# Fitting a nanobody to a DUF3786 protein

A glutamate on a surface loop is the most distinctive residue of this site on a DUF3786 domain-containing protein from Methanomassiliicoccales. It follows a proline and a valine, placing a negative charge beside a nonpolar patch.

Target sequence: MPCNPAYRQAILLAWDALSGISDEDLASASGGELRGRELVLRTVGKETIVDLADRCVTAPDMLGGGWGLATLHHLRGCLTWKRDDEWVSFDMLPSGRPFAEAFRQRALAPLAERYGKAPSALLNDAEALGGTPVEMGDAAIIVQAFPRLNILIAVWQGDDEVKGRAVMLFDSGGAQTLPAEDLAEVGISIAQALLSTDR

Starting nanobody: QVQLQESGGGLVQPGGSLRLSCAASGFTFSDHWMYWVRQAPEKGLEWVSTILRGDGKTYYADSVKGRFTVSRDNAKNTLYLQMNSLKPEDAAQYYCAKSNPDSPTGNFDYRGQGTQVTVSS

Backbone model:
Amino acid sequence: MPCNPAYRQAILLAWDALSGISDEDLASASGGELRGRELVLRTVGKETIVDLADRCVTAPDMLGGGWGLATLHHLRGCLTWKRDDEWVSFDMLPSGRPFAEAFRQRALAPLAERYGKAPSALLNDAEALGGTPVEMGDAAIIVQAFPRLNILIAVWQGDDEVKGRAVMLFDSGGAQTLPAEDLAEVGISIAQALLSTDR
Amino acid sequence: QVQLQESGGGLVQPGGSLRLSCAASGFTFSDHWMYWVRQAPEKGLEWVSTILRGDGKTYYADSVKGRFTVSRDNAKNTLYLQMNSLKPEDAAQYYCAKSNPDSPTGNFDYRGQGTQVTVSS
Repeated sequence: MPCNPAYRQAILLAWDALSGISDEDLASASGGELRGRELVLRTVGKETIVDLADRCVTAPDMLGGGWGLATLHHLRGCLTWKRDDEWVSFDMLPSGRPFAEAFRQRALAPLAERYGKAPSALLNDAEALGGTPVEMGDAAIIVQAFPRLNILIAVWQGDDEVKGRAVMLFDSGGAQTLPAEDLAEVGISIAQALLSTDR
Repeated sequence: QVQLQESGGGLVQPGGSLRLSCAASGFTFSDHWMYWVRQAPEKGLEWVSTILRGDGKTYYADSVKGRFTVSRDNAKNTLYLQMNSLKPEDAAQYYCAKSNPDSPTGNFDYRGQGTQVTVSS
């Protein structure tokens, strides 16, 4: 499988930010598993593979092209990760404003459109992403983006007068490992992967 | 006080079977979604199965689908996990967990101490 374009300037800078950090420290911080020089992170019921020798990131096929860069930024952020079991919305992030409309348009609105008429479909679709059905709203799932970042998606059914609603929440500890732009991309990628499971 | 007690773990060979039980007390068992989760050494917590209150609809992680069956007996306040065709990657500490139907977050609020499943040749 070819590595995603690891040679873009942003990707090169992200790798440089990881320089000097041992493989073991990255694995411990991120909750990943070392397999030789590969750091393996559980991702949506599959694996993101970080090749520390060849400096390339391989993500599950259903995820968007920005996943590799977000992974590298997340690894760096994991060095100061602390467990925090609170859930936060994207709108609660102070630096999220420039990205909030794109997040709403590309993640939240499509989720509300697909699942707001039949929320139980979310529970059925969760399997493709290794999602865990949980009790919130009319239907909800937790999806693991990385070992240190979980995302909760919940929907409420609409009616003739009120459109359905969707929220996406991030675990607060994991959310602090990424800048808001990357967190938006991670959330959008997961929403789009979920929407692509209709059959 | 909420209590969940897992049992039924043990050592089996690949291809073997085990049935786990989770005895629940301190809450109205039939009002809650129930979950099985597991944790392998040096790994994070992994969701295995969910069973809903009411009609008892079940959901499974892809890695166990077709091999594991979750069930509940509301009269006995007990959750079960029948594990067939066990593989080495199924070796883990297994926990049951309950929902909090009044929580807006949907987080797992309570877990028991777990029961160990070991799969070795």

Numbering runs sequentially along each chain, with no antibody scheme, so these target residues are Pro133, Val134 and Glu135. Each step mutates the current lead, the best design so far. All structures and binding effects are computed, and experiments might show otherwise.

## 1. Arginine 53 to tyrosine

Arg53, in the binder's CDR2, forms a salt bridge with target Glu135. Mutating it to tyrosine gives a predicted loss, so arginine stays. The variant has no reliable pose, but losing the positive charge is a plausible cause.

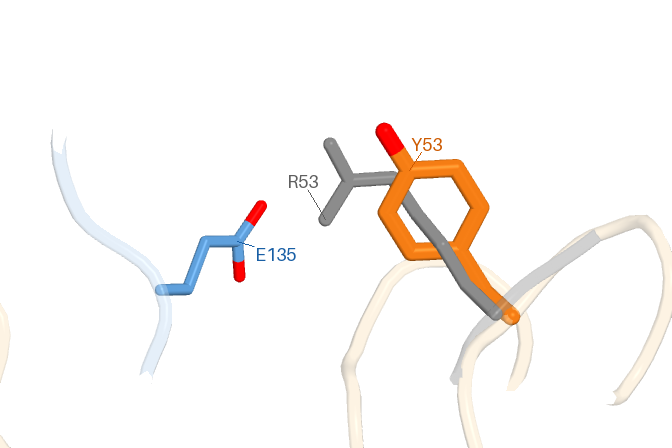
Arginine 53 (gray) to tyrosine (orange), overlaid on the lead's pose, with target Glu135 in blue. Each close-up shows one of several predicted models, with close polar atoms joined by dashes; the discussion ignores those that don't recur across predictions.

## 2. Tyrosine 35 to valine

Tyr35 of CDR1 rests against target Val134 and hydrogen-bonds to the Glu135 backbone. With valine here, the nanobody is a poorer predicted binder and is set aside. Its placement is uncertain, though valine probably lacks the reach, as well as the hydroxyl, for these contacts.

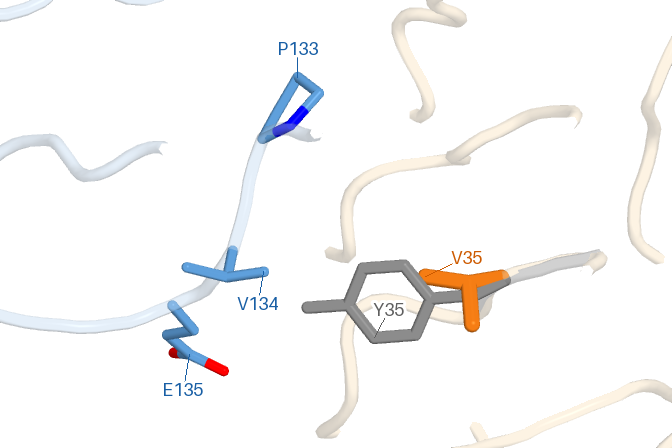
Tyrosine 35 to valine on the lead's pose, with target Pro133, Val134 and Glu135.

## 3. Tryptophan 33 to leucine

Leucine replaces Trp33 of CDR1, which lies along target Pro133, Val134 and Glu135. The result is a predicted loss, and tryptophan remains. No dependable pose emerges; a smaller side chain presumably covers less of the loop.

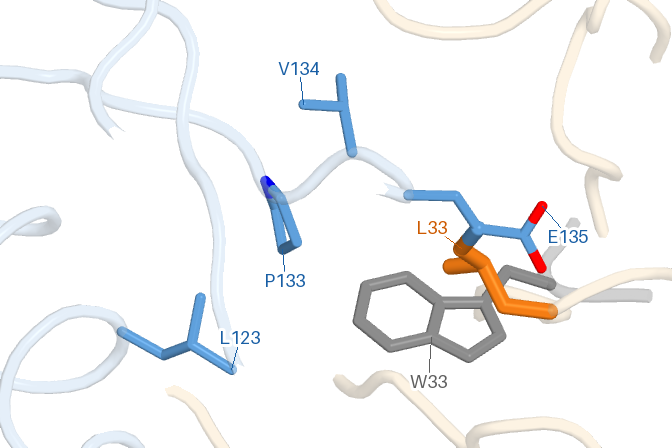
Tryptophan 33 to leucine, with target Leu123, Pro133, Val134 and Glu135.

## 4. Tyrosine 35 to tryptophan

This step enlarges binder Tyr35, the partner of target Val134 and the Glu135 backbone. The variant is a poorer predicted binder and is dropped. Its contacts are uncertain, but losses with both valine and tryptophan suggest that tyrosine's size and hydroxyl suit the position.

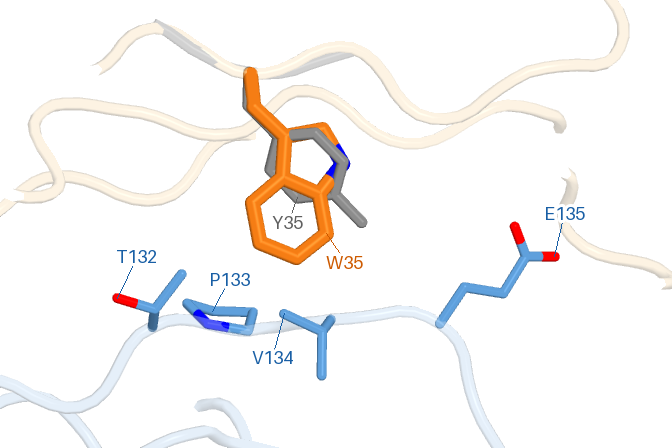
Tyrosine 35 to tryptophan on the lead's pose, with target Thr132 through Glu135.

## 5. Phenylalanine 108 to leucine

Phe108 of CDR3 sits against target Thr132 and Val134. Leucine brings a predicted loss, leaving the lead unchanged. The complex cannot be modelled with confidence, but the flat ring may supply packing that leucine cannot.

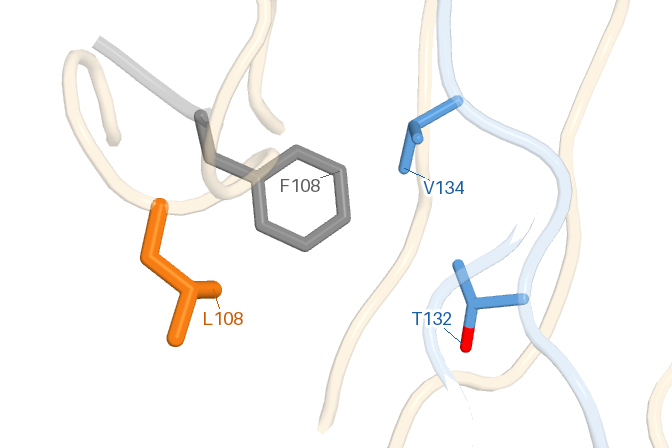
Phenylalanine 108 to leucine on the lead's pose, with target Thr132 and Val134.

## 6. Glycine 106 to isoleucine

Gly106 of CDR3 only grazes target Val134 and Glu135. Isoleucine produces a large predicted gain, and this variant becomes the current lead.

The new side chain meets Ile142 and Asn150 on the target's strands. Binder Thr50 now packs against target Pro133, while the binder's Pro104 backbone and Asn107 hydrogen-bond to target Trp87 and Asp85, respectively. Binder Thr105 loses its packing against Trp87. Isoleucine probably fills empty space and steadies CDR3.

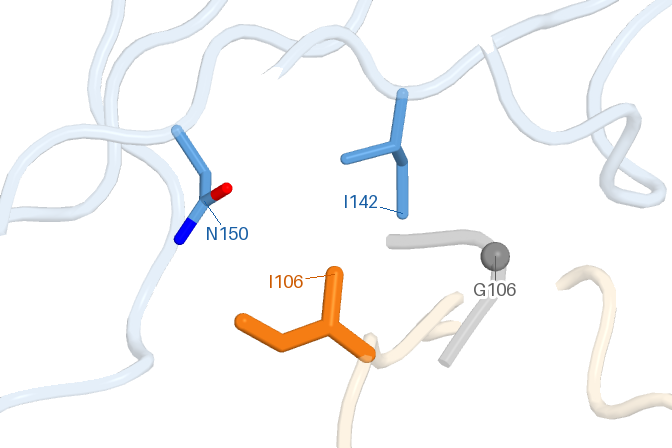
Glycine 106 to isoleucine, with the earlier binder overlaid on the new pose beside target Ile142 and Asn150.

## 7. Tryptophan 33 to threonine and lysine 57 to isoleucine

Binder Trp33 covers target Pro133 through Glu135, and its backbone now hydrogen-bonds to that glutamate. Lys57 of CDR2 hydrogen-bonds to target Asn124. Mutating both causes a large predicted loss, and neither change is kept. There is no trustworthy pose. Removing the indole ring is a likely contributor, given step 3, but the two effects cannot be separated.

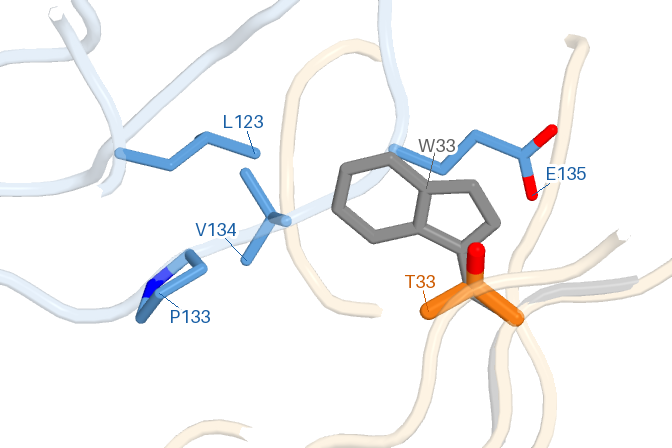
Tryptophan 33 to threonine, with target Leu123, Pro133, Val134 and Glu135.

## 8. Proline 101 to serine

Pro101 of CDR3 leans on target Glu135. The serine variant is a much poorer predicted binder, so proline stays. Serine still touches Glu135, but the hydrogen bond from the binder's Trp33 backbone to that residue disappears. Proline's rigidity may help organize the groups around the glutamate.

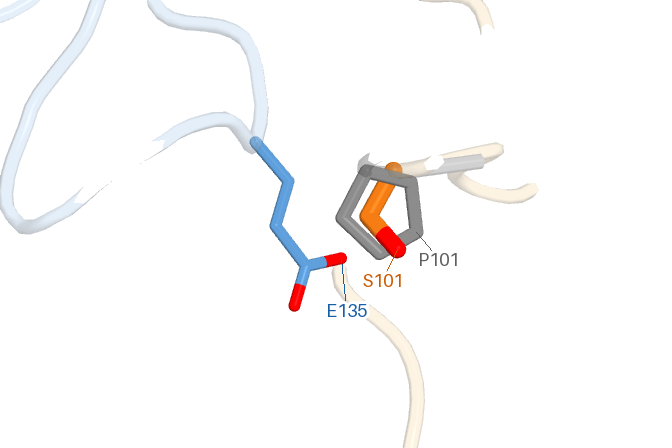
Proline 101 to serine, beside target Glu135.

## 9. Arginine 53 to lysine

Lysine takes the place of binder Arg53, the salt-bridge partner of target Glu135. A predicted gain makes this the current lead. The salt bridge persists, which, alongside the tyrosine result, suggests that positive charge matters. The contacts do not explain why lysine is preferred.

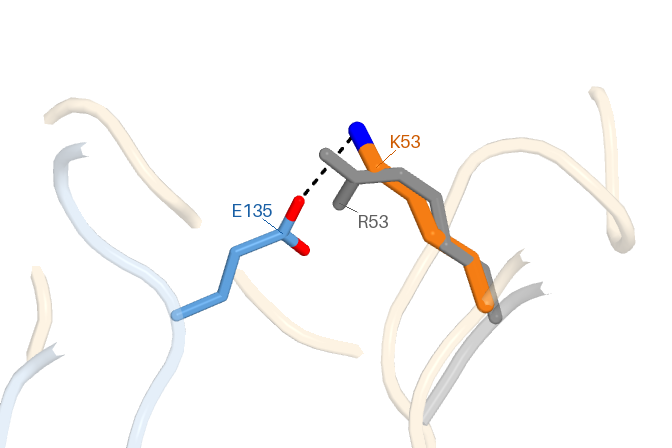
Arginine 53 to lysine, beside target Glu135.

## 10. Proline 104 to threonine

Pro104 of CDR3 nestles among target Val134, Met136 and Leu152, with its backbone hydrogen-bonded to Trp87. Threonine leads to a large predicted loss and is discarded. It keeps a backbone bond to Trp87 and adds a hydrogen bond to target Glu86, but gives up the nonpolar packing, which is apparently worth more.

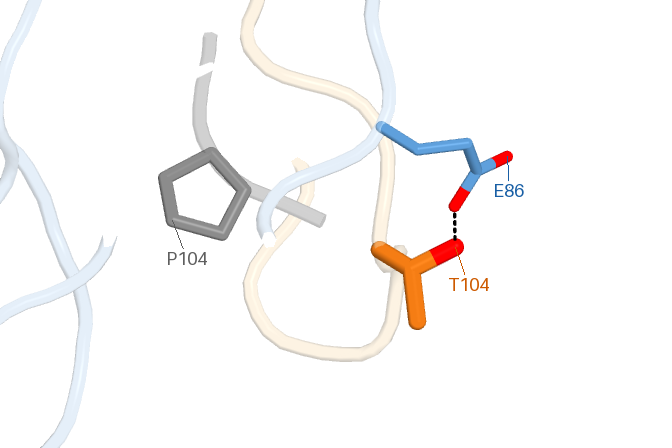
Threonine in place of proline 104, with the earlier binder overlaid on the new pose near target Glu86.

## 11. Glycine 56 to aspartate and proline 101 to serine

Gly56 of CDR2 makes no consistent target contact, while binder Pro101 touches target Glu135. The double mutant is a much poorer predicted binder, and the lead stands. Asp56 finds no lasting partner, Ser101 still meets Glu135, and binder Trp33 loses contact with target Leu123. Step 8 suggests that serine could account for the loss; the effect of aspartate is unknown.

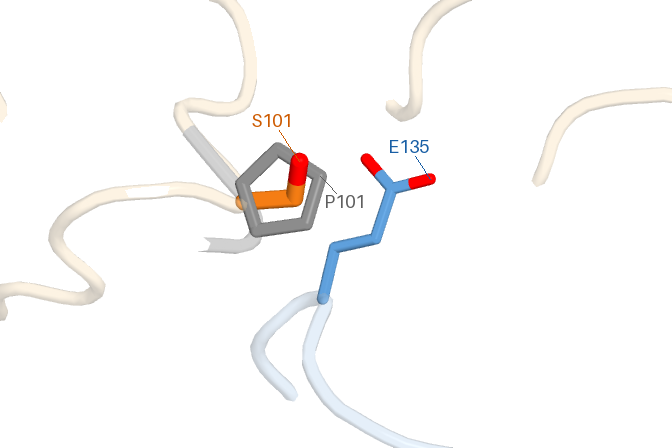
The proline 101 to serine mutation of this pair, with target Glu135.

## 12. Threonine 105 to alanine and aspartate 109 to glycine

In CDR3, Thr105 only brushes target Ile142, and Asp109 has no stable contact with the target. Together the mutations yield a better predicted binder, and both enter the current lead. Ala105 and Gly109 are as peripheral as their predecessors, and binder Asn107 loses its hydrogen bond to target Asp85. These contacts leave the gain unexplained, and neither mutation can be credited alone.

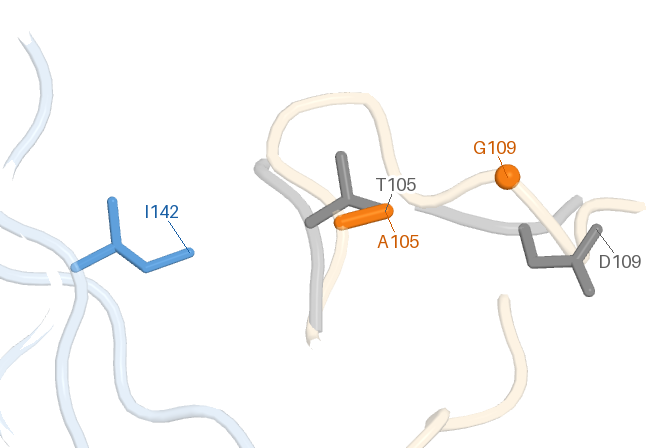
Threonine 105 to alanine and aspartate 109 to glycine, with target Ile142.

## 13. Threonine 50 to phenylalanine

Thr50 of CDR2 touches target Pro133 and hydrogen-bonds to its backbone. A large predicted loss follows the mutation, so threonine is retained.

The ring reaches target Leu123 and Pro133 but cannot make that bond. Binder Tyr35 shifts its packing from Val134 to Pro133 and bonds to the proline's backbone, while binder Ile106 gains contact with target Ile142. However, binder Trp33 leaves Pro133 and the Lys53 salt bridge breaks. The added bulk seems to displace its neighbours.

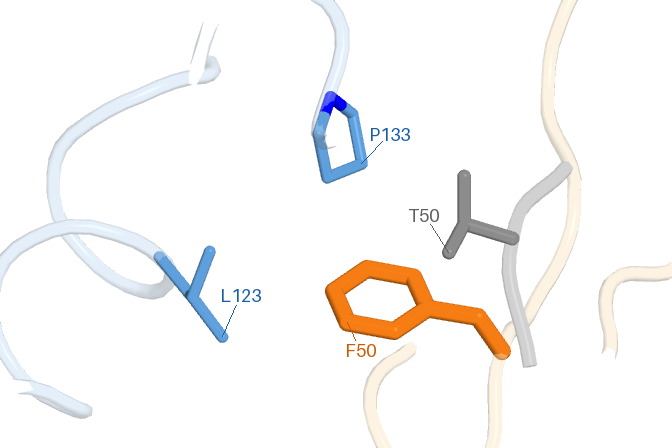
Threonine 50 to phenylalanine, with target Leu123 and Pro133.

## 14. Leucine 52 to serine and serine 99 to glycine

Leu52 of CDR2 lightly touches target Leu123, and Ser99 of CDR3 both packs against and hydrogen-bonds to target Glu135. Shrinking both gives a much poorer predicted binder, which is not carried forward. Ser52 has no regular contact, Gly99 scarcely reaches Glu135, and binder Trp33 parts from Leu123. The missing hydrogen bond may matter, although neither mutation is tested alone.

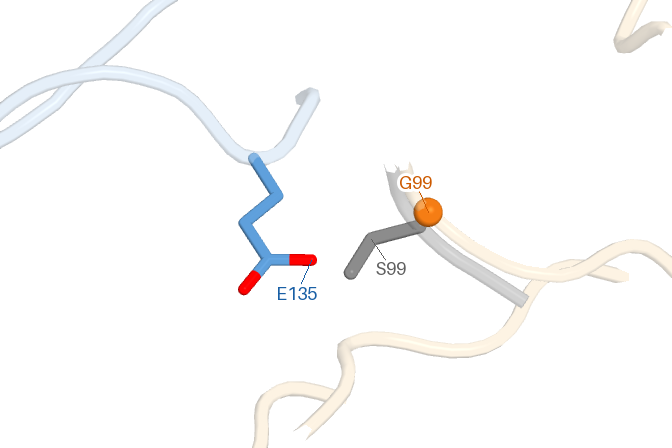
Serine 99 to glycine, beside target Glu135.

## 15. Tyrosine 59 to valine

Tyr59 of CDR2 spans target Leu123 and Pro133. Valine incurs a large predicted loss, and tyrosine stays. The shorter side chain reaches only Pro133. Binder Leu52 and Phe108 pick up packing against target Leu123 and Thr132, respectively, but this seems not to make up for the ring.

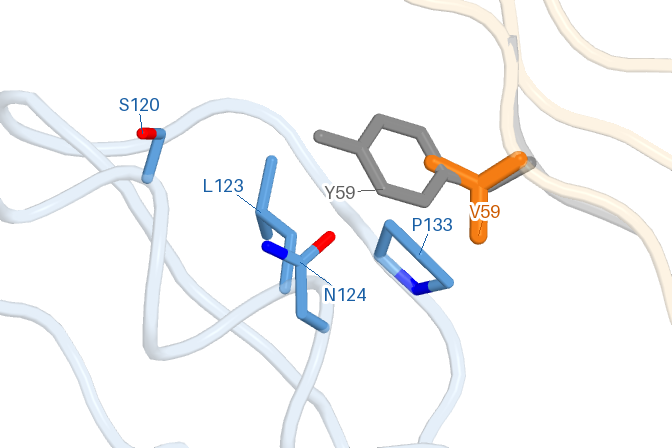
Tyrosine 59 to valine, with target Ser120, Leu123, Asn124 and Pro133.

## 16. Serine 103 to glutamate

Ser103 of CDR3 makes glancing contact with target Trp87. With glutamate, predicted binding is essentially unchanged, and the lead keeps serine. Glu103 has no persistent target partner, so it probably faces solvent.

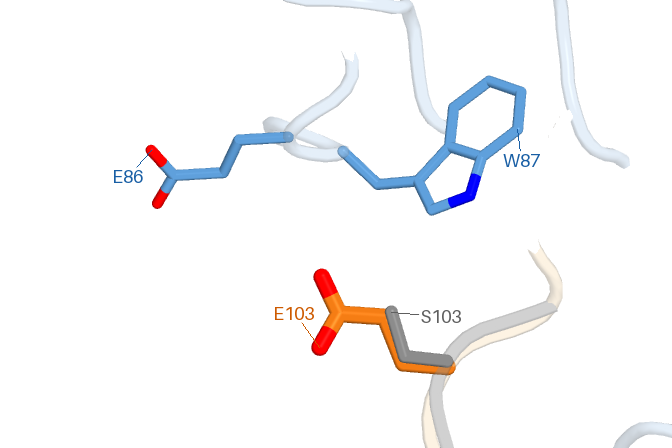
Serine 103 to glutamate, with target Glu86 and Trp87.

## What the target wants from a binder

The best design is the lead from step 12, a far better predicted binder than the start, with a confidently modelled interface. It combines glycine 106 to isoleucine, arginine 53 to lysine, threonine 105 to alanine and aspartate 109 to glycine.

Final nanobody: QVQLQESGGGLVQPGGSLRLSCAASGFTFSDHWMYWVRQAPEKGLEWVSTILKGDGKTYYADSVKGRFTVSRDNAKNTLYLQMNSLKPEDAAQYYCAKSNPDSPAINFGYRGQGTQVTVSS

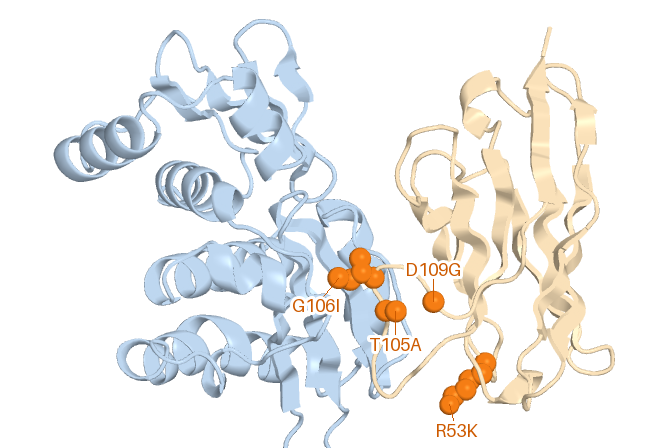
The final complex, with the target pale blue, the binder pale orange and the side chains that differ from the start as orange spheres.

The predictions favor a binder that surrounds target Glu135 with a positive charge at position 53, preferably lysine, hydrogen bonds from Ser99 and the Trp33 backbone, and a rigid Pro101. They also favor aromatic rings at binder positions 33, 35 and 59 over target Leu123, Pro133 and Val134, with a small hydrogen-bonding threonine at 50. Phenylalanine is preferred to leucine at 108. In the framework, Trp47 lies against target Thr132 and Pro133, and Lys65 pairs with target Glu127, though neither is varied here.

In CDR3, nonpolar side chains are favored at positions 104 and 106. Proline sits against target Val134, Met136 and Leu152, and isoleucine, in the final model, against Asp85, Trp87 and Asn150. Positions 103, 105 and 109 tolerate the changes tried. The predictions argue against shrinking the aromatic residues, enlarging positions 35 or 50, removing the charge at 53, or trading either CDR3 proline for a small polar residue.